# Stepwise substitution of a minibinder against a LacI family regulator

The target was a LacI family DNA-binding transcriptional regulator from Rhodobacterales.

Target sequence: MTGIRALADSLNISIGTVSRALNNKPGVNEETRARVLEMALRTGYVANAAGRNLRKGMTQTIGLMMGTGHGATAGGDNFFMAVTDAMQKAMQTEGVDLVLLPCHSEMDPLDFLRRTLTRGTIDGIILTATKVQDPRIALLRDARMPFMTLGRSATPGDYLWMDLDFESAAGQAVAHLAELGHRRIAVGIPAGDANLSQLYRHGWKRAMTELGLPTGDDLIFAENGSEEGGALVAAQVVKAADRPTAMLMCSEPMISGFYGGLINNGLRPGPDISVIGFRQSPLLRHLAPPISCFDINLDQLGQRMAHAILTLVYEPSAPDPQPEIMPISFIVTASVQPPAKSAAT

Starting binder sequence: SVFERLERVAREVARQPRLSPQQIRQLVIAARLIFDNEDTEDSREAIIQVASRVLQEDPRNFDATAVLADAMEKNGQRSMARFIRQIAEYARR

Co-folded model of the target and the binder:
């Protein structure tokens, strides 16, 4: 017997108490409610309630896939908030909702997507944190689910994407530092297989090679994308036998940690080690000295992403939206100085 | 404790390939109870896992979104909590 009476009997409580616990009604203490819920979940209890079928057809809902749980990076900073805010505003004027599809770190991302597709609760998907080879892209293409990515991938096929110009940013940063006399210019990237990190490193390497500057592995620093990771990079730089005089970093939390790590070791960002970040953000504008970085119109990015995915999903007779790379502008501050000779003084 | 047993069962049920509408409701209530009565790294991760699974089934489940944000905030992920609440605020309209 698996009904409400069986639950009540096994827990030695009234049927009324079980009913209130399962329906989140007052009059049941939290410990008793937990006992009832544990038993109901364990035994697979199902009340005889009228089922509700989900609508078939269009749901006017676009899903944003993101990772959650242990090991999720600090990706929910001002960048994603600003881009998402712009997307939500643009989608709302068209009667479309942007909803979160949180993929916990213990879930297989492909399994997560397969299950999402079978539910029919969304009309299109936006992927972020793209990998060099990203199997999510192949899965969504094969399922004919409309999607786009924020970030490029080397995964084969024609699909909608928008990206920032990481390669040009790294190249411009190297060229500027070289003009000031720097030769040992390091690059700090988040560890892992994110495609943006590879594009940034490739831009750095291309520019260093074209200028006849060193490209050895002792100039490439890979750590986690957090403030702690940035501090670890600073510690490695401080201890290096042939210390770089400049550092390029594309991760905002890492830049914050790198600044702190340099200062804690008696080094000044700028005069002692030049630092170039990637994008301007409210978190970083209070650094002393201000970080040299690239200006990116996040509101425009979000609006263009929303327009592109809405056209792809809801306007099948329109010309297909085209992939785009957003323009960037270099902003130089006191975080960049000619190379120091401080060790002799 | 009964909250630790509830946590384990909720995680196990959240891993099932299919969830009934009642299981989704039960998992949301369970997640809130765990949040209110446990405050360990393990319990916060359990809540994040369970709430994420509910949102996979029902992306418009605002109670799941709320407990996800609350758990992330206690886990020190304030920016993520704000981000999640921002998305939910627009969807509620």
């Amino acid at each position: 017997m698996t009904g409400i009476r069986a639950l009540a009997d096994s827990l030695n409580i009234s049927i009324g108490t079980v009913s209130r616990a399962l329906n989140n009604k007052p009059g049941v203490n939290e410990e008793t409610r937990a006992r009832v819920l544990e038993m109901a979940l364990r035994t697979g209890y199902v009340a005889n309630a009228a089922g509700r079928n989900l609508r078939k057809g269009m749901t006017q809902t676009i899903g944003l896939m993101m990772g959650t749980g242990h090991g999720a990076t600090a990706g929910g900073d001002n960048f994603f908030m600003a881009v998402t805010d712009a997307m939500q505003k643009a989608m709302q004027t068209e009667g479309v909702d942007l909803v979160l599809l949180p993929c916990h770190s213990e879930m297989d991302p492909l399994d997560f997507l397969r299950r999402t597709l079978t539910r029919g609760t969304i009309d299109g998907i936006i992927l972020t944190a793209t990998k060099v080879q990203d199997p999510r892209i192949a899965l969504l293409r094969d399922a004919r689910m409309p999607f786009m990515t924020l970030g490029r991938s080397a995964t084969p096929g024609d699909y909608l994407w928008m990206d920032l110009d990481f390669e040009s940013a790294a190249g411009q940063a190297v060229a500027h530092l070289a003009e000031l006399g720097h030769r040992r210019i390091a690059v700090g990237i988040p560890a892992g297989d994110a495609n943006l990190s590879q594009l940034y490193r490739h831009g750095w390497k291309r520019a260093m090679t074209e200028l006849g500057l060193p490209t050895g592995d002792d100039l490439i620093f890979a750590e986690n994308g957090s403030e702690e990771g940035g501090a670890l990079v600073a510690a490695q730089v401080v201890k290096a036998a042939d210390r770089p005089t400049a550092m390029l970093m594309c991760s905002e939390p890492m830049i914050s940690g790198f600044y702190g790590g340099l200062i804690n070791n008696g080094l000044r960002p700028g005069p002692d080690i030049s630092v170039i970040g990637f994008r301007q953000s409210p978190l970083l504008r209070h650094l002393a000295p201000p970080i040299s970085c690239f200006d990116i119109n996040l509101d425009q990015l979000g609006q263009r992403m929303a327009h592109a995915i809405l056209t792809l999903v809801y306007e099948p007779s329109a010309p297909d939206p085209q992939p785009e790379i957003m323009p960037i502008s270099f902003i130089v501050t006191a975080s960049v100085q000619p190379p120091a000779k401080s060790a002799a003084t | 404790s009964v909250f630790e047993r509830l946590e384990r069962v909720a995680r196990e049920v959240a891993r099932q390939p299919r969830l009934s509408p009642q299981q989704i409701r039960q998992l949301v209530i369970a997640a809130r109870l765990i949040f209110d009565n446990e405050d360990t790294e393990d319990s916060r991760e359990a809540i994040i896992q369970v709430a994420s699974r509910v949102l996979q089934e029902d992306p418009r489940n605002f109670d799941a979104t709320a407990v996800l944000a609350d758990a992330m905030e206690k886990n020190g992920q304030r920016s993520m909590a704000r981000f999640i609440r921002q998305i939910a605020e627009y969807a509620r309209r």

All structures and outcomes below were predicted computationally, and none was tested by experiment.

## 1. p.Ala30Arg/p.Glu57Arg/p.Tyr90Arg

This mutant ranked worse than its parent, the starting binder, which was retained. The substitutions added positive charge to helices 2, 3 and 5, but neither design was placed reliably on the target, so contacts could not explain the difference.

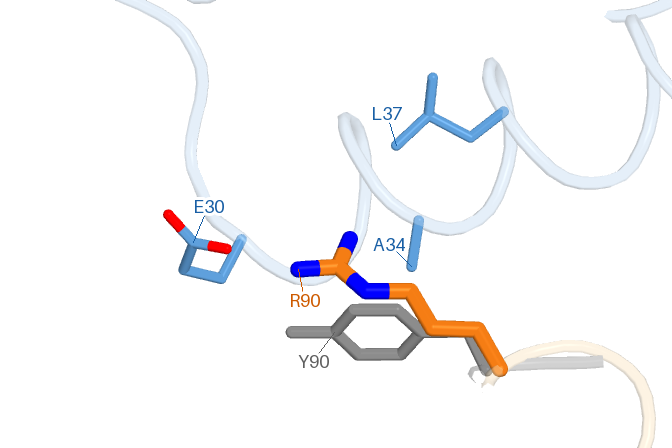
p.Tyr90Arg near target Glu30, Ala34 and Leu37, with the parent overlaid on the mutant's pose (old side chain gray, new orange, target residues blue). Here and below, any dashes link polar atoms that lie close in one sampled model; only those that persist from model to model count as bonds in the text.

## 2. p.Ile29Gln/p.Tyr90Arg/p.Arg93Tyr

The mutant outperformed the starting binder in silico and became the parent. A defined pose emerged, in which binder Arg90 formed a salt bridge with target Asp85 and packed against Gln88 and Lys89, despite the lysine's like charge. Binder Gln29 hydrogen-bonded to the backbone of target Leu22, while the new Tyr93 made no lasting contact. Arg90 had also been present in mutant 1, so its effect apparently depended on the accompanying substitutions.

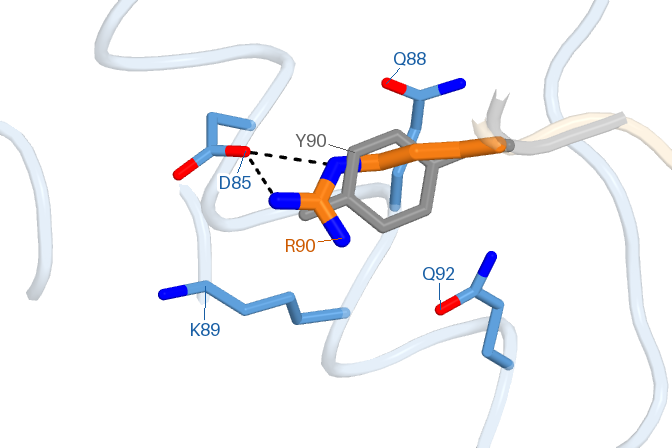
p.Tyr90Arg with target Asp85, Gln88, Lys89 and Gln92.

## 3. p.Glu45Tyr/p.Ser79Arg

Predicted binding was far weaker, and the parent was kept. Binder Glu45, in helix 3, had hydrogen-bonded to target His104, and Ser79, in helix 5, had only grazed target Asp77. The mutant had no reliable pose, perhaps because that bond was lost or the larger side chains crowded the interface.

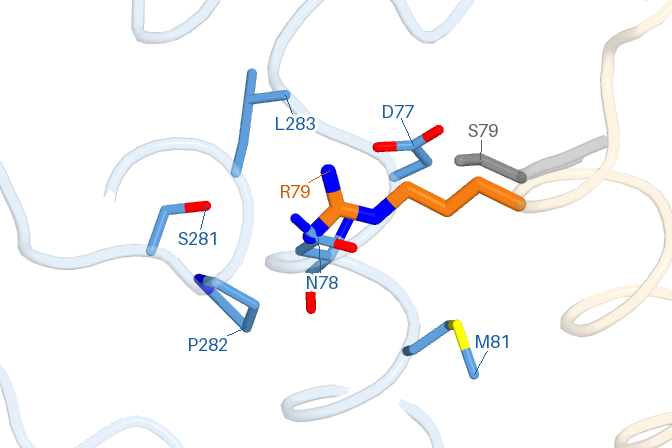
p.Ser79Arg overlaid on the parent's pose, near target Asp77, Asn78 and Met81.

## 4. p.Ala10Ile/p.Ala91Leu

This pair ranked better and was carried forward. Binder Ala91, in helix 5, had scarcely reached the target, whereas leucine packed against the strand residues Asp97 and Val99, plausibly filling space that a methyl group left empty. In binder helix 1, Ile10 made no stable contact where alanine had brushed target Leu41, although an effect on the binder's own packing could not be excluded.

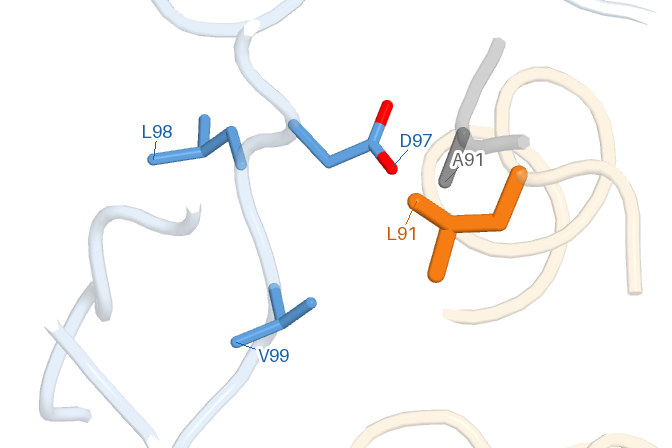
p.Ala91Leu with target Asp97, Leu98 and Val99.

## 5. p.Met72Phe/p.Gln86Met/p.Ile87Val

Predicted binding was stronger, making this mutant the parent. Binder Met86 gave up glutamine's hydrogen bonds to target Met81 and Thr84 but packed against both, and against Asp85. Binder Val87 kept isoleucine's contact with target Leu100 and added packing on Gln88, while Phe72, like the methionine it replaced, lay against target Thr68. Nonpolar packing along helix 5 may have outweighed the lost bonds, though no substitution was tested alone.

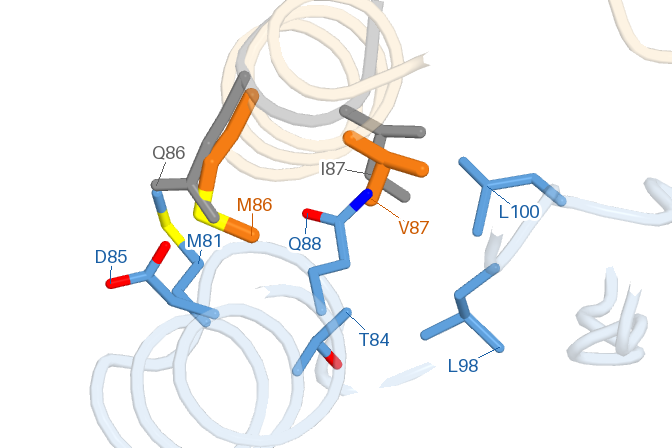
p.Gln86Met/p.Ile87Val near target Met81, Thr84, Asp85, Gln88 and Leu100, with the parent overlaid on the mutant's pose.

## 6. p.Arg18Gln/p.Arg60Glu/p.Met86Asp

The mutant ranked far worse and was discarded. Binder Arg60, in a loop, had formed a salt bridge with target Asp97 and a hydrogen bond with Thr61, and Met86 had rested on target Asp85. The substitutions thus put acids where they would face acids, a likely reason why no dependable pose remained. Any benefit from removing binder Arg18 from beside target Arg119 was hidden.

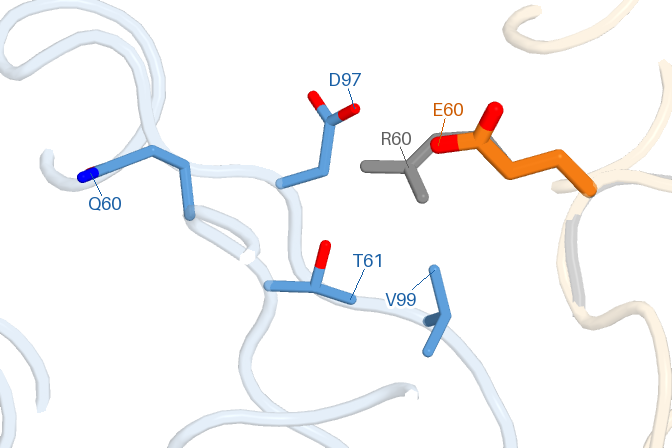
p.Arg60Glu overlaid on the parent's pose, near target Thr61, Asp97 and Val99.

## 7. p.Glu57Gln/p.Met80Tyr

These substitutions underperformed in silico, leaving the parent unchanged. Binder Gln57, in helix 3, still packed on target Arg119 but lacked glutamate's salt bridge. Binder Tyr80 kept methionine's contact with target Met66 and also reached Ala72 and Gly75. Additional contacts therefore did not ensure improvement; either the lost charge or the bulkier ring may have been costly.

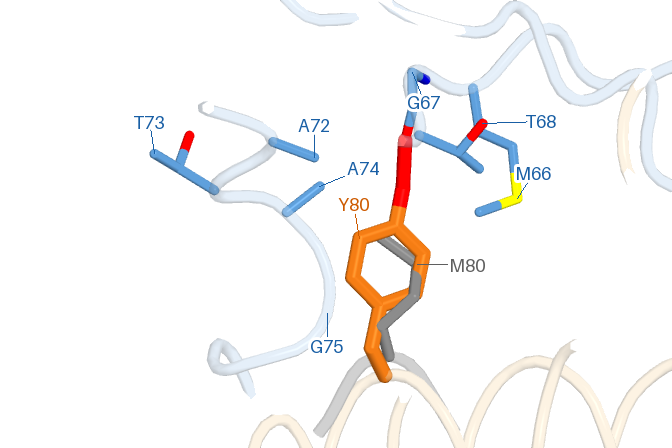
p.Met80Tyr with target Met66, Ala72 and Gly75.

## 8. p.Arg18Glu/p.Gln29Asn/p.Leu91Phe

The parent was retained, as this mutant ranked far worse. Binder Glu18 paired with target Arg52, replacing an unfavorable approach to Arg119, but the shorter Asn29 lost the hydrogen bond to the backbone of target Leu22. Binder Phe91 met the same target residues as leucine, while neighboring Arg90 lost its salt bridge to target Asp85. The larger ring may have disturbed the end of helix 5.

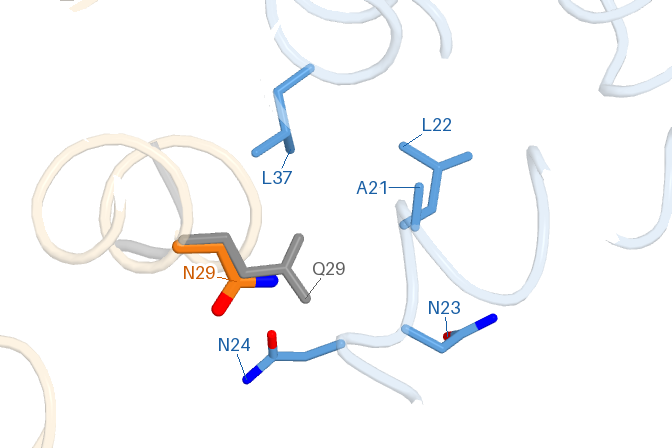
p.Gln29Asn with target Leu22, Asn24 and Leu37.

## 9. p.Arg15Met/p.Gln16Asp/p.Arg90Leu

Far weaker predicted binding led to this mutant being set aside. Binder Arg15 and Gln16 had only skimmed target Arg115, whereas Arg90 had paired with target Asp85 and packed along Gln88 and Lys89. Leucine cannot form a salt bridge, which made it the likeliest, though unproven, reason that the pose became uncertain.

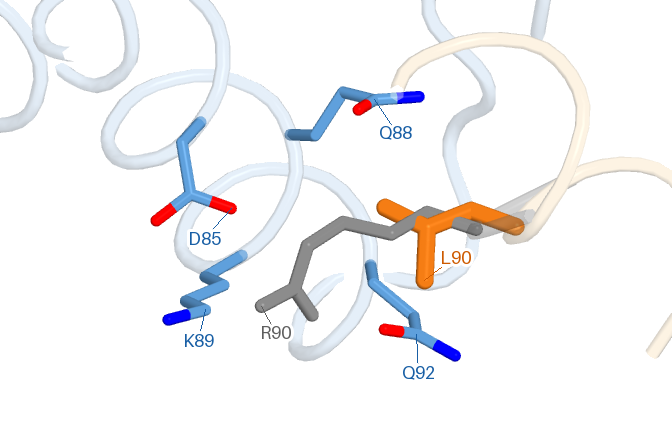
p.Arg90Leu with target Asp85, Gln88, Lys89 and Gln92.

## 10. p.Pro21Asn/p.Leu55Met/p.Phe83Tyr

The mutant ranked worse and was not adopted. Binder Asn21 made only glancing contacts where proline had made no steady ones, and Met55 packed on target Pro102 as leucine had. Binder Tyr83 preserved phenylalanine's contacts with target Met66, Gly75, Met81, Thr84 and Leu100, adding Phe80 and a hydrogen bond to Thr84. The contacts offered no clear explanation, although burying a hydroxyl in this largely nonpolar pocket may have carried a cost.

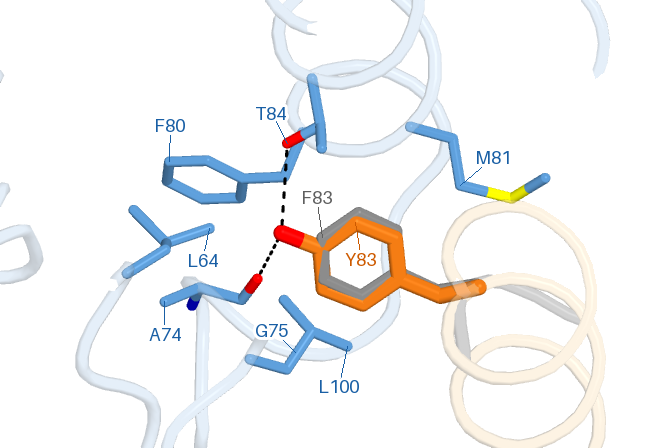
p.Phe83Tyr with target Gly75, Phe80, Met81, Thr84 and Leu100.

## 11. p.Leu19Gly/p.Leu68Ile

This pair underperformed by a wide margin in silico, so the parent stood. Binder Leu19, in a loop, had made no steady target contact, and Leu68, in helix 4, had packed on target Pro102. The mutant could not be placed reliably. Glycine may have loosened the binder's fold, or the β-branched isoleucine may have fitted poorly.

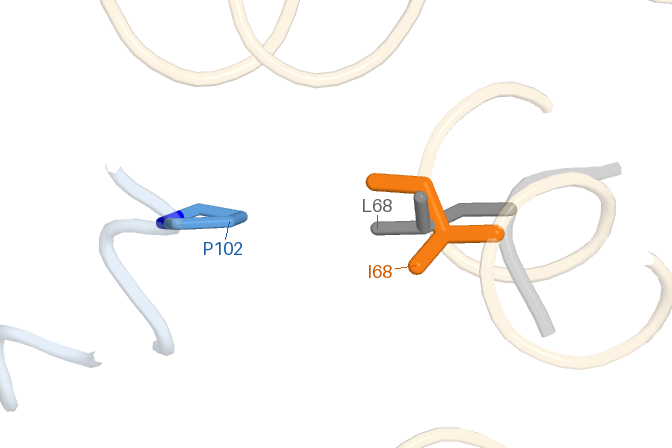
p.Leu68Ile overlaid on the parent's pose, beside target Pro102.

## 12. p.Ser20Asp/p.Phe83Lys/p.Val87Leu

Predicted binding was much weaker, and none of the substitutions was kept. Binder Ser20 had lacked stable contacts, but Phe83 and Val87 had both packed on target Leu100. No credible pose remained. Lysine would bring a charge into the nonpolar pocket, a probable penalty, and the larger Leu87 may have added crowding.

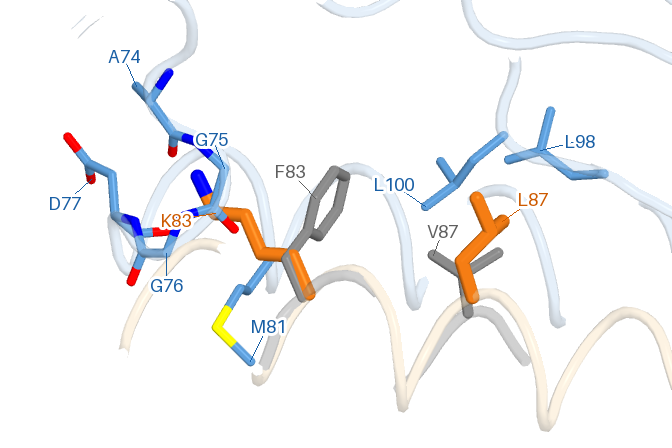
p.Phe83Lys/p.Val87Leu overlaid on the parent's pose, near target Gly75, Met81, Leu98 and Leu100.

## 13. p.Gln29Glu/p.Gln56Asp/p.Phe83Leu

This mutant ranked far below the parent, which remained in place. Binder Asp56, in helix 3, gained salt bridges to target Arg115 and Arg119 but lost glutamine's hydrogen bond to the Phe112 backbone. Binder Glu29 likewise lost the bond to target Leu22, consistent with a carboxylate lacking the amide's donor group. Binder Leu83 no longer reached target Gly75 and may have filled the pocket less well.

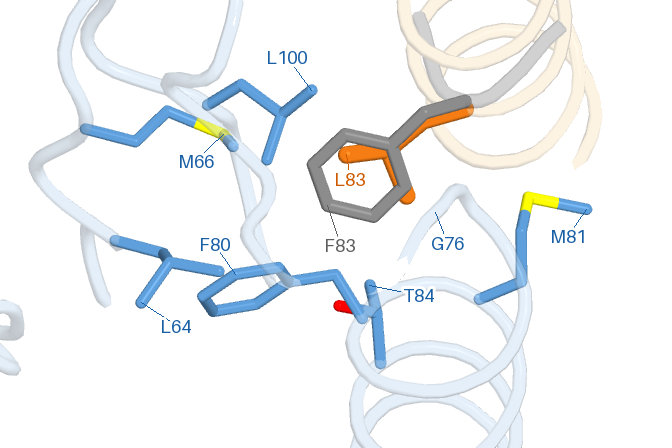
p.Phe83Leu with target Met66, Phe80, Met81, Thr84 and Leu100.

## 14. p.Leu6Tyr/p.Gln49Glu/p.Glu57Asp

The mutant outperformed the parent in silico and replaced it. Binder Tyr6 lost leucine's packing on target Ala34, Leu37 and Glu38, and Glu49 lay against target His104 as glutamine had. Binder Asp57 touched target Arg119 without a salt bridge, showing that this bond was dispensable here. The contacts did not explain the gain, though added negative charge on helix 3 may have suited the nearby target arginines.

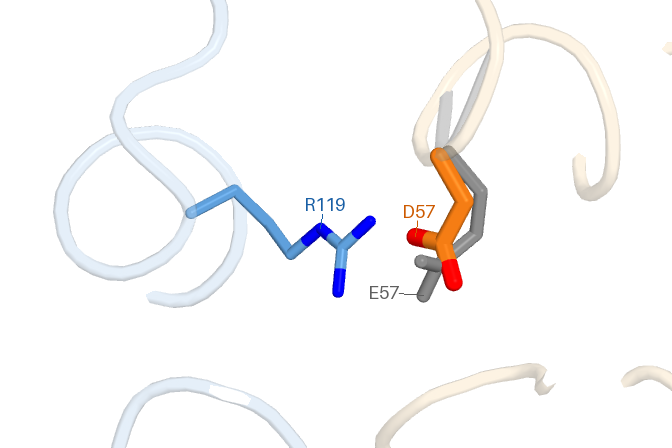
p.Glu57Asp beside target Arg119, with the parent overlaid on the mutant's pose.

## The final design and the target's preferences

Mutant 14, which also carried the substitutions of mutants 2, 4 and 5, was the best overall. It ranked far better than the starting binder, and its interface was predicted with confidence.

Final binder sequence: SVFERYERVIREVARQPRLSPQQIRQLVQAARLIFDNEDTEDSREAIIEVASRVLQDDPRNFDATAVLADAFEKNGQRSMARFIRMVAERLRY

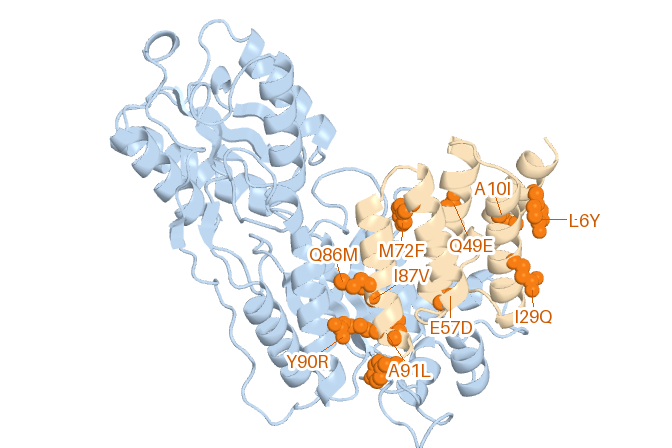
The final complex, with the target pale blue, the binder pale orange and side chains that differ from the start as orange spheres.

Because substitutions were always combined, preferences at single positions remained inferences. The predictions favored a nonpolar face on binder helix 5, with Phe83 in the pocket lined by target Met66, Met81, Thr84 and Leu100, supported by Met80, Met86, Val87 and Leu91. Binder Leu55 and Leu68 covered target Pro102.

Around this core, the predictions favored arginines at binder positions 60 and 90, paired with target Asp97 and Asp85. On helix 3 they favored an amide at 56, bonded to target Phe112 and Thr116, and an acid at 57, beside target Arg119. Binder helices 1 and 2 contributed no steady contacts in the final model.

The predictions disfavored designs that placed acids opposite target aspartates, removed either of those arginines, or replaced binder Phe83 with tyrosine, leucine or lysine. New salt bridges elsewhere did not rescue mutants in which established contacts had been lost.